Side-chain changes in an antibody Fv modelled against a Bacillota ribosomal L7Ae/L30e/S12e/Gadd45 family protein

Target sequence: MNDSLLPSIGLARKAGKLILGFDAVSTACKNGTAALVLLSEDLSPKSRKEIVRIAQQYEIRWFDAPFQMGDIDRLLHKRAGILAVSDEGFVRMFLKHLPAHEKEDQTI

Starting Fv: VH: QVQLQESGPGLVKPSETLSLTCSISGVSINWLLNSWIRQSPGKGLEWIGYINGLGSTNYNPSLKSRLTISVDTSKNQFSLKITSVTAADTAVYYCASGPRSNIDAYRYWGQGTPVTVSS VL: EIVLTQSPATLSVSPGGRASLSCRASQSVTDILSWYQQKPGQAPRLVIYGASSRATDISPRFSGSRSGTDFNLTISRMQSGDFAVYFCQQSLDLPLTFGQGTKLEIK

In silico complex, binder last:
């Protein structure tokens, strides 16, 4: 369990910089407000495929991250498997806690 | 084609305010992370601060007390003000921008504008 | 704050040769390190980001690598346009910081 990632997600929520759920994150990717997308381990393959396609189309970096939707529910009282942050400070904070591997479908 | 261009006075008197604007064409500023960076023989390249299209900023602590960076999304511009300037602020000033998701990829740079602080 | 130390300060290479430039970070920056090329009178130009990814339109003669906190930029088959000053830059921690530069000149 990554015990540093969940507190960082909580801080992003308190700061008003966290975007939750497929529709909100999809909209944020399409209009430039999303700076990074995080996907839960238990996100369905169908939902994952759809949000990754959108993130790739709009050149938003995304990661599979070590959390479950249930962790978000306990932390934020809202179940979500798709998150984004709208601030580069939280991008840096998350990058310190994410695995140090890059997927080939990441782009710039 | 994306282009960045700095504008502002090249000469500023000590104790006054340095004020620069960066105009961006070819892409909406909403997609970018936008930095001011300066270069001098004594200090090399020094990051001043950045701003995104939502107005969120981060400043170099060494300059923070004198520094304001602003964005005007309707004009596709971002700006820099440094108050109470001294000779140590003499440098070539660059604006530089890149995709928000790739915080280490400043792909677009202005040509640079020299600013001299002198009486 | 994170100090980036580049070596050597100046590197002389014959045209067609191979250059290897070093950048050492004072603490971990993960892969969030970039390389810029700067010619006299010009702005820096992004060459490598993410330690090893080439920027758009950068020749495959340029490659970047990481071993822990040590980063290298390698340029093979040097051409006249490659002789410039090169800077590394980290973007993981604030303030963002640059190395002091390596001047790559004709031998």

Antibody residues carry H: (heavy chain) or L: (light chain) and are numbered sequentially along each chain. Unprefixed residues belong to the target. At the starting site, CDR-H1 covered Lys30 to Gly32, CDR-H2 met Asp87, Glu88 and Arg92, and the light chain lay along the helix bearing Arg92, Leu95 and Lys96. CDR-H3 spanned the strand residue Ala35, Arg61, Glu88 and the terminal Ile108. All structures and effects were computed, not measured by experiment.

Variant 1. Benchmarked against the starting design, L:p.Asp31Ser ranked far lower for predicted binding. In CDR-L1, the aspartate had sat near the like-charged Glu102, so removing its charge might have been expected to help. Instead, the serine variant could not be placed reliably on the target. The contacts did not explain this, and the starting design remained the current lead.

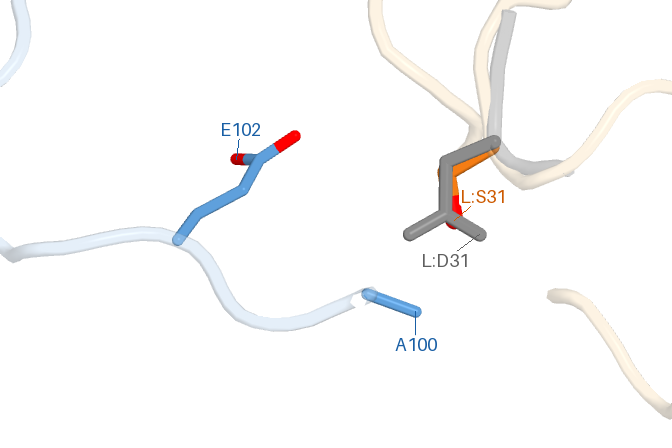
L:p.Asp31Ser laid onto the earlier design's pose near Ala100 and Glu102, with the old side chain gray, the new one orange and target residues blue. The close-ups each come from a single predicted structure, whose polar contacts are dashed; a bond that most other predictions lack is treated as absent in the text.

Variant 2. When L:p.Ser53Asn was set against the current lead, its predicted binding was about the same. The CDR-L2 serine had only grazed Glu102, and asparagine found no lasting partner. This peripheral position appeared to contribute little, and serine stayed.

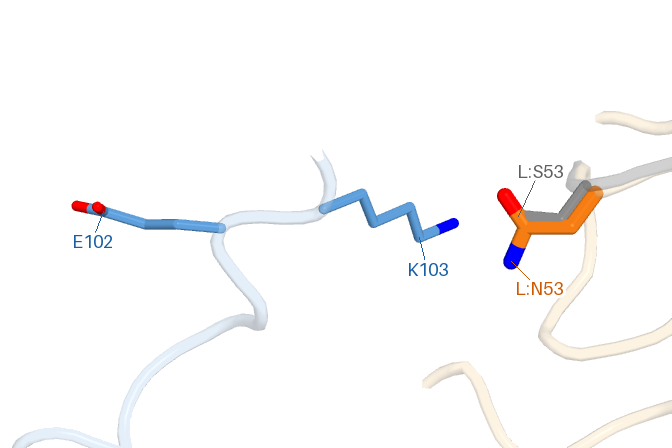
L:p.Ser53Asn with target Glu102 and Lys103.

Variant 3. For this binder, H:p.Ser101Gly was predicted to help binding. The CDR-H3 serine had hydrogen-bonded to the backbones of Ala35 and Arg61 and rested against Ile60 and Arg61. Glycine instead made a backbone-to-backbone bond with Arg61, and salt bridges appeared from H:Asp104 to Arg61 and from H:Arg107 to Glu59. Having no side chain may have let the loop settle more favorably against the target. This variant became the current lead.

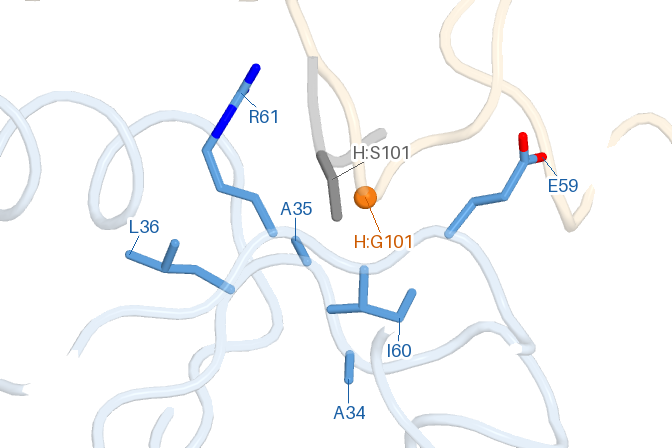
H:p.Ser101Gly with target Ala34 to Leu36 and Glu59 to Arg61.

Variant 4. H:p.Arg100Ala was evaluated for its effect on binding, and the prediction was strongly unfavorable. This CDR-H3 arginine had formed a salt bridge with Glu88 and hydrogen bonds to the Gly32 and Ser86 backbones. Alanine scarcely reached Ala35 and Glu88, while H:Trp31 lost contact with Lys30 and H:Gly101 lost its Arg61 bond. So small a side chain probably left the space underfilled, although the change removed bulk and polar bonds together. Arginine was retained.

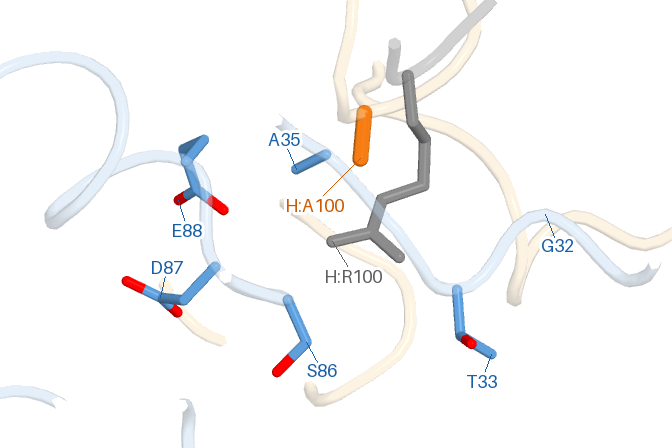
H:p.Arg100Ala with target Gly32, Thr33, Ala35 and Ser86 to Glu88.

Variant 5. Much weaker binding was computed for H:p.Tyr50Arg. The CDR-H2 tyrosine had both lain against Arg92 and hydrogen-bonded to it, whereas the variant yielded no dependable model of the complex. Replacing an aromatic partner of Arg92 with another positive charge plausibly turned attraction into repulsion. The change was dropped.

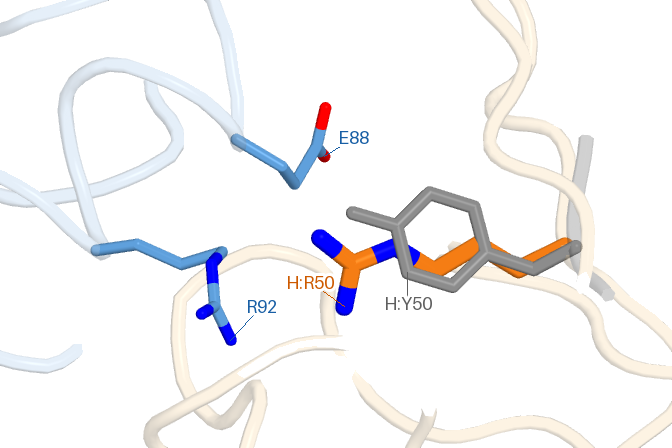
H:p.Tyr50Arg with target Glu88 and Arg92.

Variant 6. Compared with the current lead, L:p.Leu96Ile ranked lower for predicted binding. The CDR-L3 leucine had brushed Arg92, isoleucine held no consistent contact, and the H:Gly101 backbone bond to Arg61 disappeared. So marginal a direct contact hardly explained the loss, but branching nearer the backbone may have disturbed the neighboring loops. Leucine stayed.

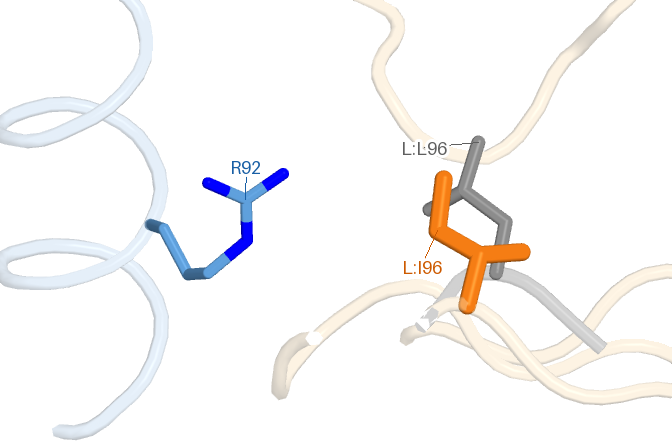
L:p.Leu96Ile with target Arg92.

Variant 7. Set against the current lead, H:p.Trp31Ser showed inferior predicted binding. The CDR-H1 indole had covered Lys30, Asn31 and Gly32, where a target helix ends, and serine kept none of these contacts. H:Arg100 gained packing on Ala35 and H:Ile103 on Leu95, but the H:Arg107 salt bridge to Glu59 was lost. The helix end appeared to suit a broad ring, and tryptophan was kept.

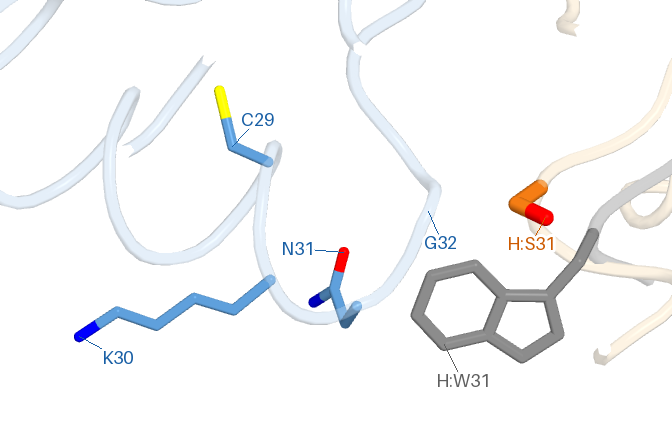
H:p.Trp31Ser with target Cys29 to Gly32.

Variant 8. L:p.Leu94Ile was predicted to be roughly binding-neutral. Both isomers packed against Arg92 from CDR-L3, suggesting that either shape could meet its long side chain. Elsewhere, L:Tyr49 gained a hydrogen bond to the Ile108 backbone, and the L:Ser91 backbone lost one to Arg92. The current lead was unchanged.

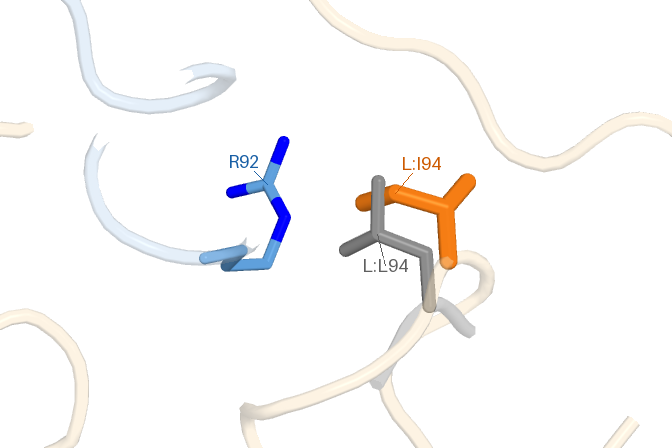
L:p.Leu94Ile with target Arg92.

Variant 9. L:p.Asp31Asn was evaluated next, and the computed effect on binding was strongly unfavorable. In the current lead, the aspartate only skimmed Ala100 and His101. Asparagine made no stable contact, the Fv shifted on the target, and both H:Gly101 and H:Asn102 lost their bonds to Arg61. Since serine had also fared badly, the carboxylate may have mattered indirectly, though no contact showed how. Aspartate was retained.

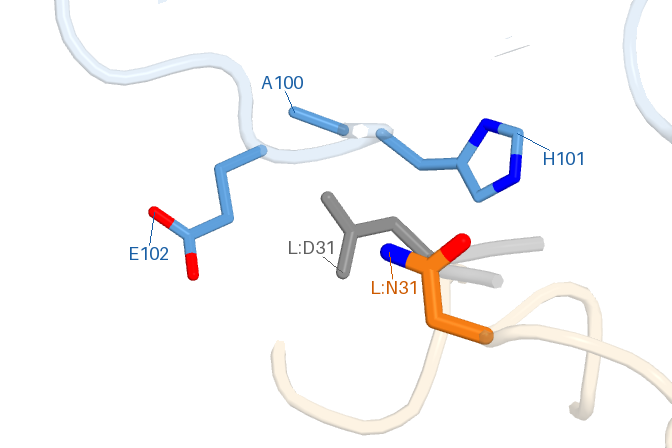
L:p.Asp31Asn with target Ala100, His101 and Glu102.

Variant 10. Tighter binding was computed for H:p.Asn102Trp. The CDR-H3 asparagine had offered a hydrogen bond to Arg61, whereas tryptophan packed against Arg61, Gln106 and Ile108. The binding orientation shifted, with H:Arg100 gaining contact with Ala35 and H:Ile103 with Leu95. The H:Gly101 backbone now bonded to the side chain of Arg61 instead of its backbone, and L:Ser91 lost its Arg92 bond. The large ring probably helped by bridging Arg61 and the target's tail. This variant became the current lead.

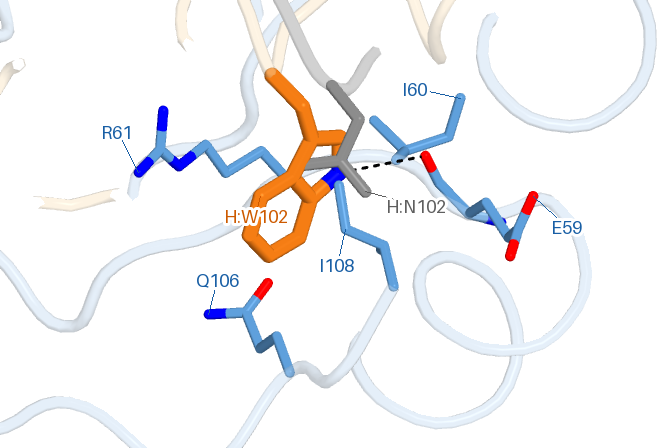
H:p.Asn102Trp with target Glu59 to Arg61, Gln106 and Ile108.

Variant 11. Benchmarked against the new lead, H:p.Asn30Ile ranked about equally for predicted binding. Both residues made only glancing contact with Asn31 and Gly32 from CDR-H1, so the added hydrophobic surface presumably had little to bury itself against. The change was not adopted.

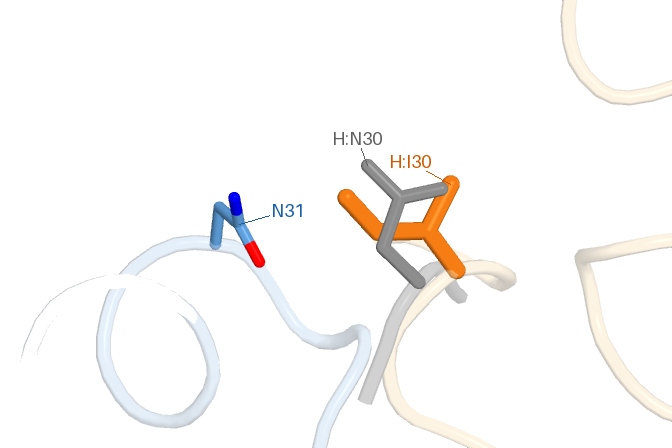
H:p.Asn30Ile with target Asn31.

Variant 12. Predicted binding for L:p.Thr56Tyr was essentially indistinguishable from that of the current lead. The CDR-L2 threonine had bonded to the Ile108 backbone through both its hydroxyl and its own backbone. Tyrosine preserved only the backbone bond, suggesting that the hydroxyl's bond was dispensable. Threonine stayed.

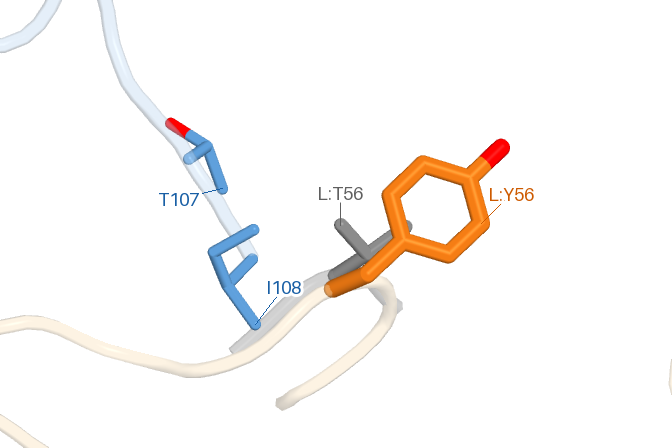
L:p.Thr56Tyr with target Thr107 and Ile108.

Variant 13. For this binder, H:p.Arg100Ile was predicted to be about neutral for binding. Isoleucine gave up the Glu88 salt bridge and the bonds to the Gly32, Thr33 and Ser86 backbones, but still packed on Ala35. H:Tyr50 replaced H:Asn52 in packing against Glu88, and the L:Ser91 and L:Leu92 backbones gained bonds to Arg92. The contrast with alanine suggested that filling the space mattered more than charge, although only the isoleucine variant had H:Trp102 alongside. Arginine remained in the current lead.

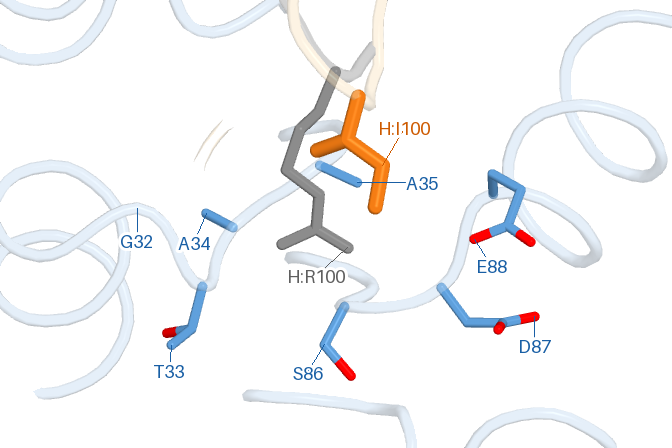
H:p.Arg100Ile with target Gly32 to Ala35 and Ser86 to Glu88.

Variant 14. H:p.Asn58Tyr was assessed for its effect on binding, and the prediction was approximately neutral. This CDR-H2 position exchanged a faint contact with Arg92 for faint ones with Asp87 and Gly89. The L:Ser91 and L:Leu92 backbones gained bonds to Arg92, while H:Asp104 lost its Arg61 salt bridge. The ring apparently found no surface to settle on, and it was not carried forward.

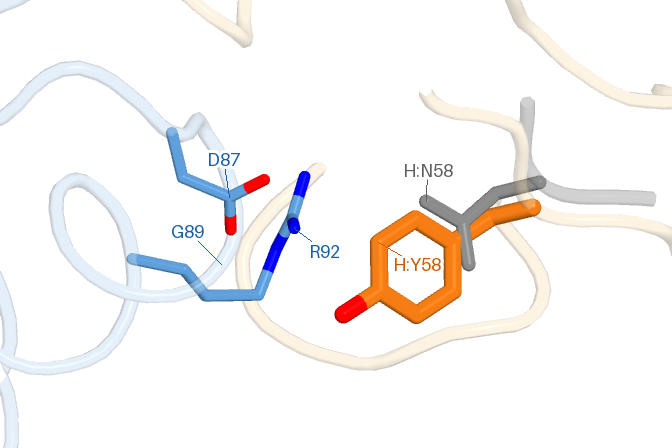
H:p.Asn58Tyr with target Asp87, Gly89 and Arg92.

Variant 15. Essentially unaltered binding was computed for L:p.Leu94Gln. Glutamine lay against Arg92 as leucine and isoleucine had, implying that a medium-sized side chain sufficed, polar or not. Heavy-chain contacts were reshuffled: H:Ser56 gained a bond to Asp87, the H:Gly101 backbone switched from Arg61 to Glu88, and H:Arg100 released Thr33. Leucine was kept.

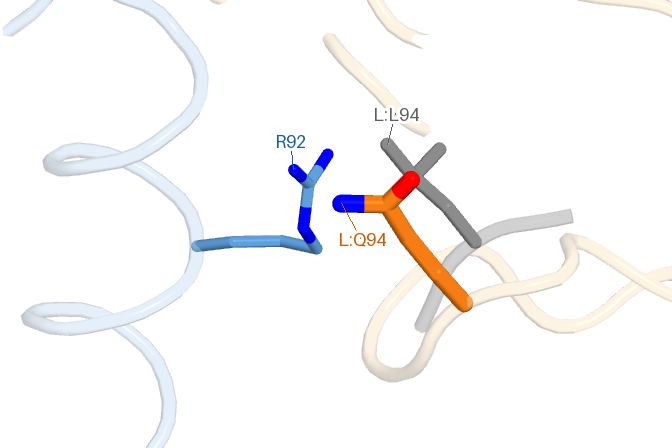
L:p.Leu94Gln with target Arg92.

Variant 16. Against the current lead, L:p.Thr30Arg ranked higher for predicted binding. The CDR-L1 threonine had hardly reached Leu95 and Lys96. Arginine packed along Lys96 and hydrogen-bonded to the backbones of Lys96 and Leu98. Helix ends often expose carbonyl oxygens, and a long, positively charged donor probably suited this one. H:Tyr50 gained contact with Glu88, H:Ser56 with Asp87 and L:Ser91 with Arg92, while H:Asp104 lost Arg61, H:Arg107 lost Ile108 and L:Tyr49 lost Gln106. This variant became the current lead.

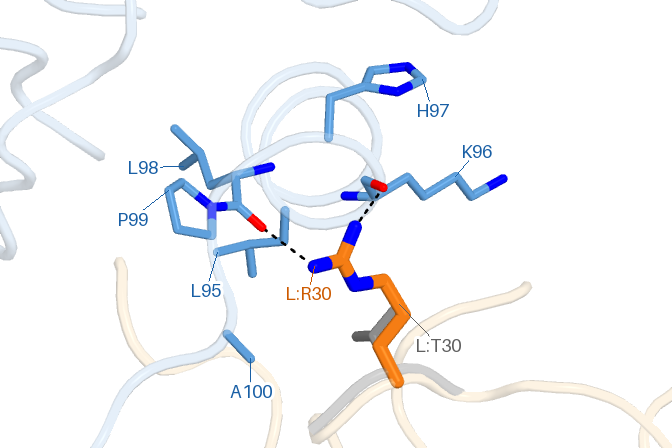
L:p.Thr30Arg with target Leu95 to Ala100.

Variant 17. When the reversion H:p.Trp102Asn was set against the current lead, its predicted binding was far inferior. Packing across Glu59, Ile60, Arg61, Gln106 and Ile108 gave way to a hydrogen bond with Arg61. H:Gly101 regained its backbone-to-backbone bond and H:Asp104 its salt bridge, both with Arg61, but H:Trp31 lost a bond to Cys29 and H:Pro99 left Ile108. The recovered polar contacts apparently could not replace the ring's broad coverage, so tryptophan stayed.

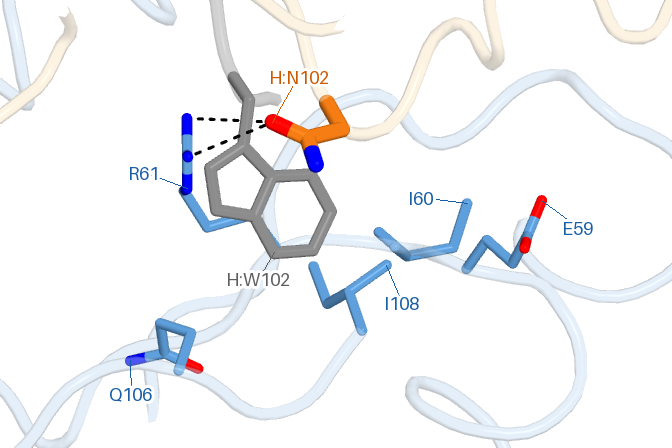
H:p.Trp102Asn with target Glu59 to Arg61, Gln106 and Ile108.

The best design overall was variant 16, carrying H:p.Ser101Gly, H:p.Asn102Trp and L:p.Thr30Arg. Its predicted binding was far better than that of the starting Fv, and its interface was modelled with confidence.

Final Fv: VH: QVQLQESGPGLVKPSETLSLTCSISGVSINWLLNSWIRQSPGKGLEWIGYINGLGSTNYNPSLKSRLTISVDTSKNQFSLKITSVTAADTAVYYCASGPRGWIDAYRYWGQGTPVTVSS VL: EIVLTQSPATLSVSPGGRASLSCRASQSVRDILSWYQQKPGQAPRLVIYGASSRATDISPRFSGSRSGTDFNLTISRMQSGDFAVYFCQQSLDLPLTFGQGTKLEIK

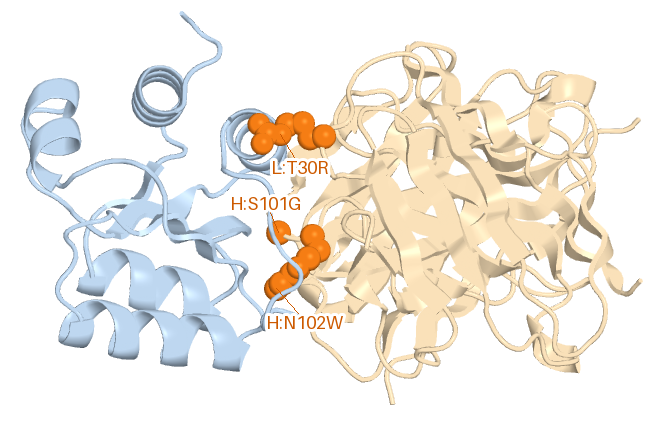
The final complex, with the target pale blue, the binder pale orange and side chains that differ from the start as orange spheres.

The predictions favored an interface centered on CDR-H3: a substantial side chain at H:100 against Ala35 (arginine or isoleucine), glycine at H:101 beside the target backbone, and tryptophan at H:102 spanning Glu59 to Arg61 and the tail. Around this, they favored H:Trp31 over Lys30 to Gly32, H:Tyr50 against Glu88 and Arg92, and L:Arg30 bonding to the backbone at Lys96 and Leu98. The packing of H:Ile103 on the helix and the L:Asp93 salt bridge to Lys96 were present but untested. Positions H:30, H:58, L:53, L:56 and L:94 tolerated the changes tried without predicted gain. The models argued against small residues at H:31, H:100 or H:102, arginine at H:50 facing Arg92, and even conservative replacement of L:Asp31 or L:Leu96, whose sparse contacts understated their predicted importance.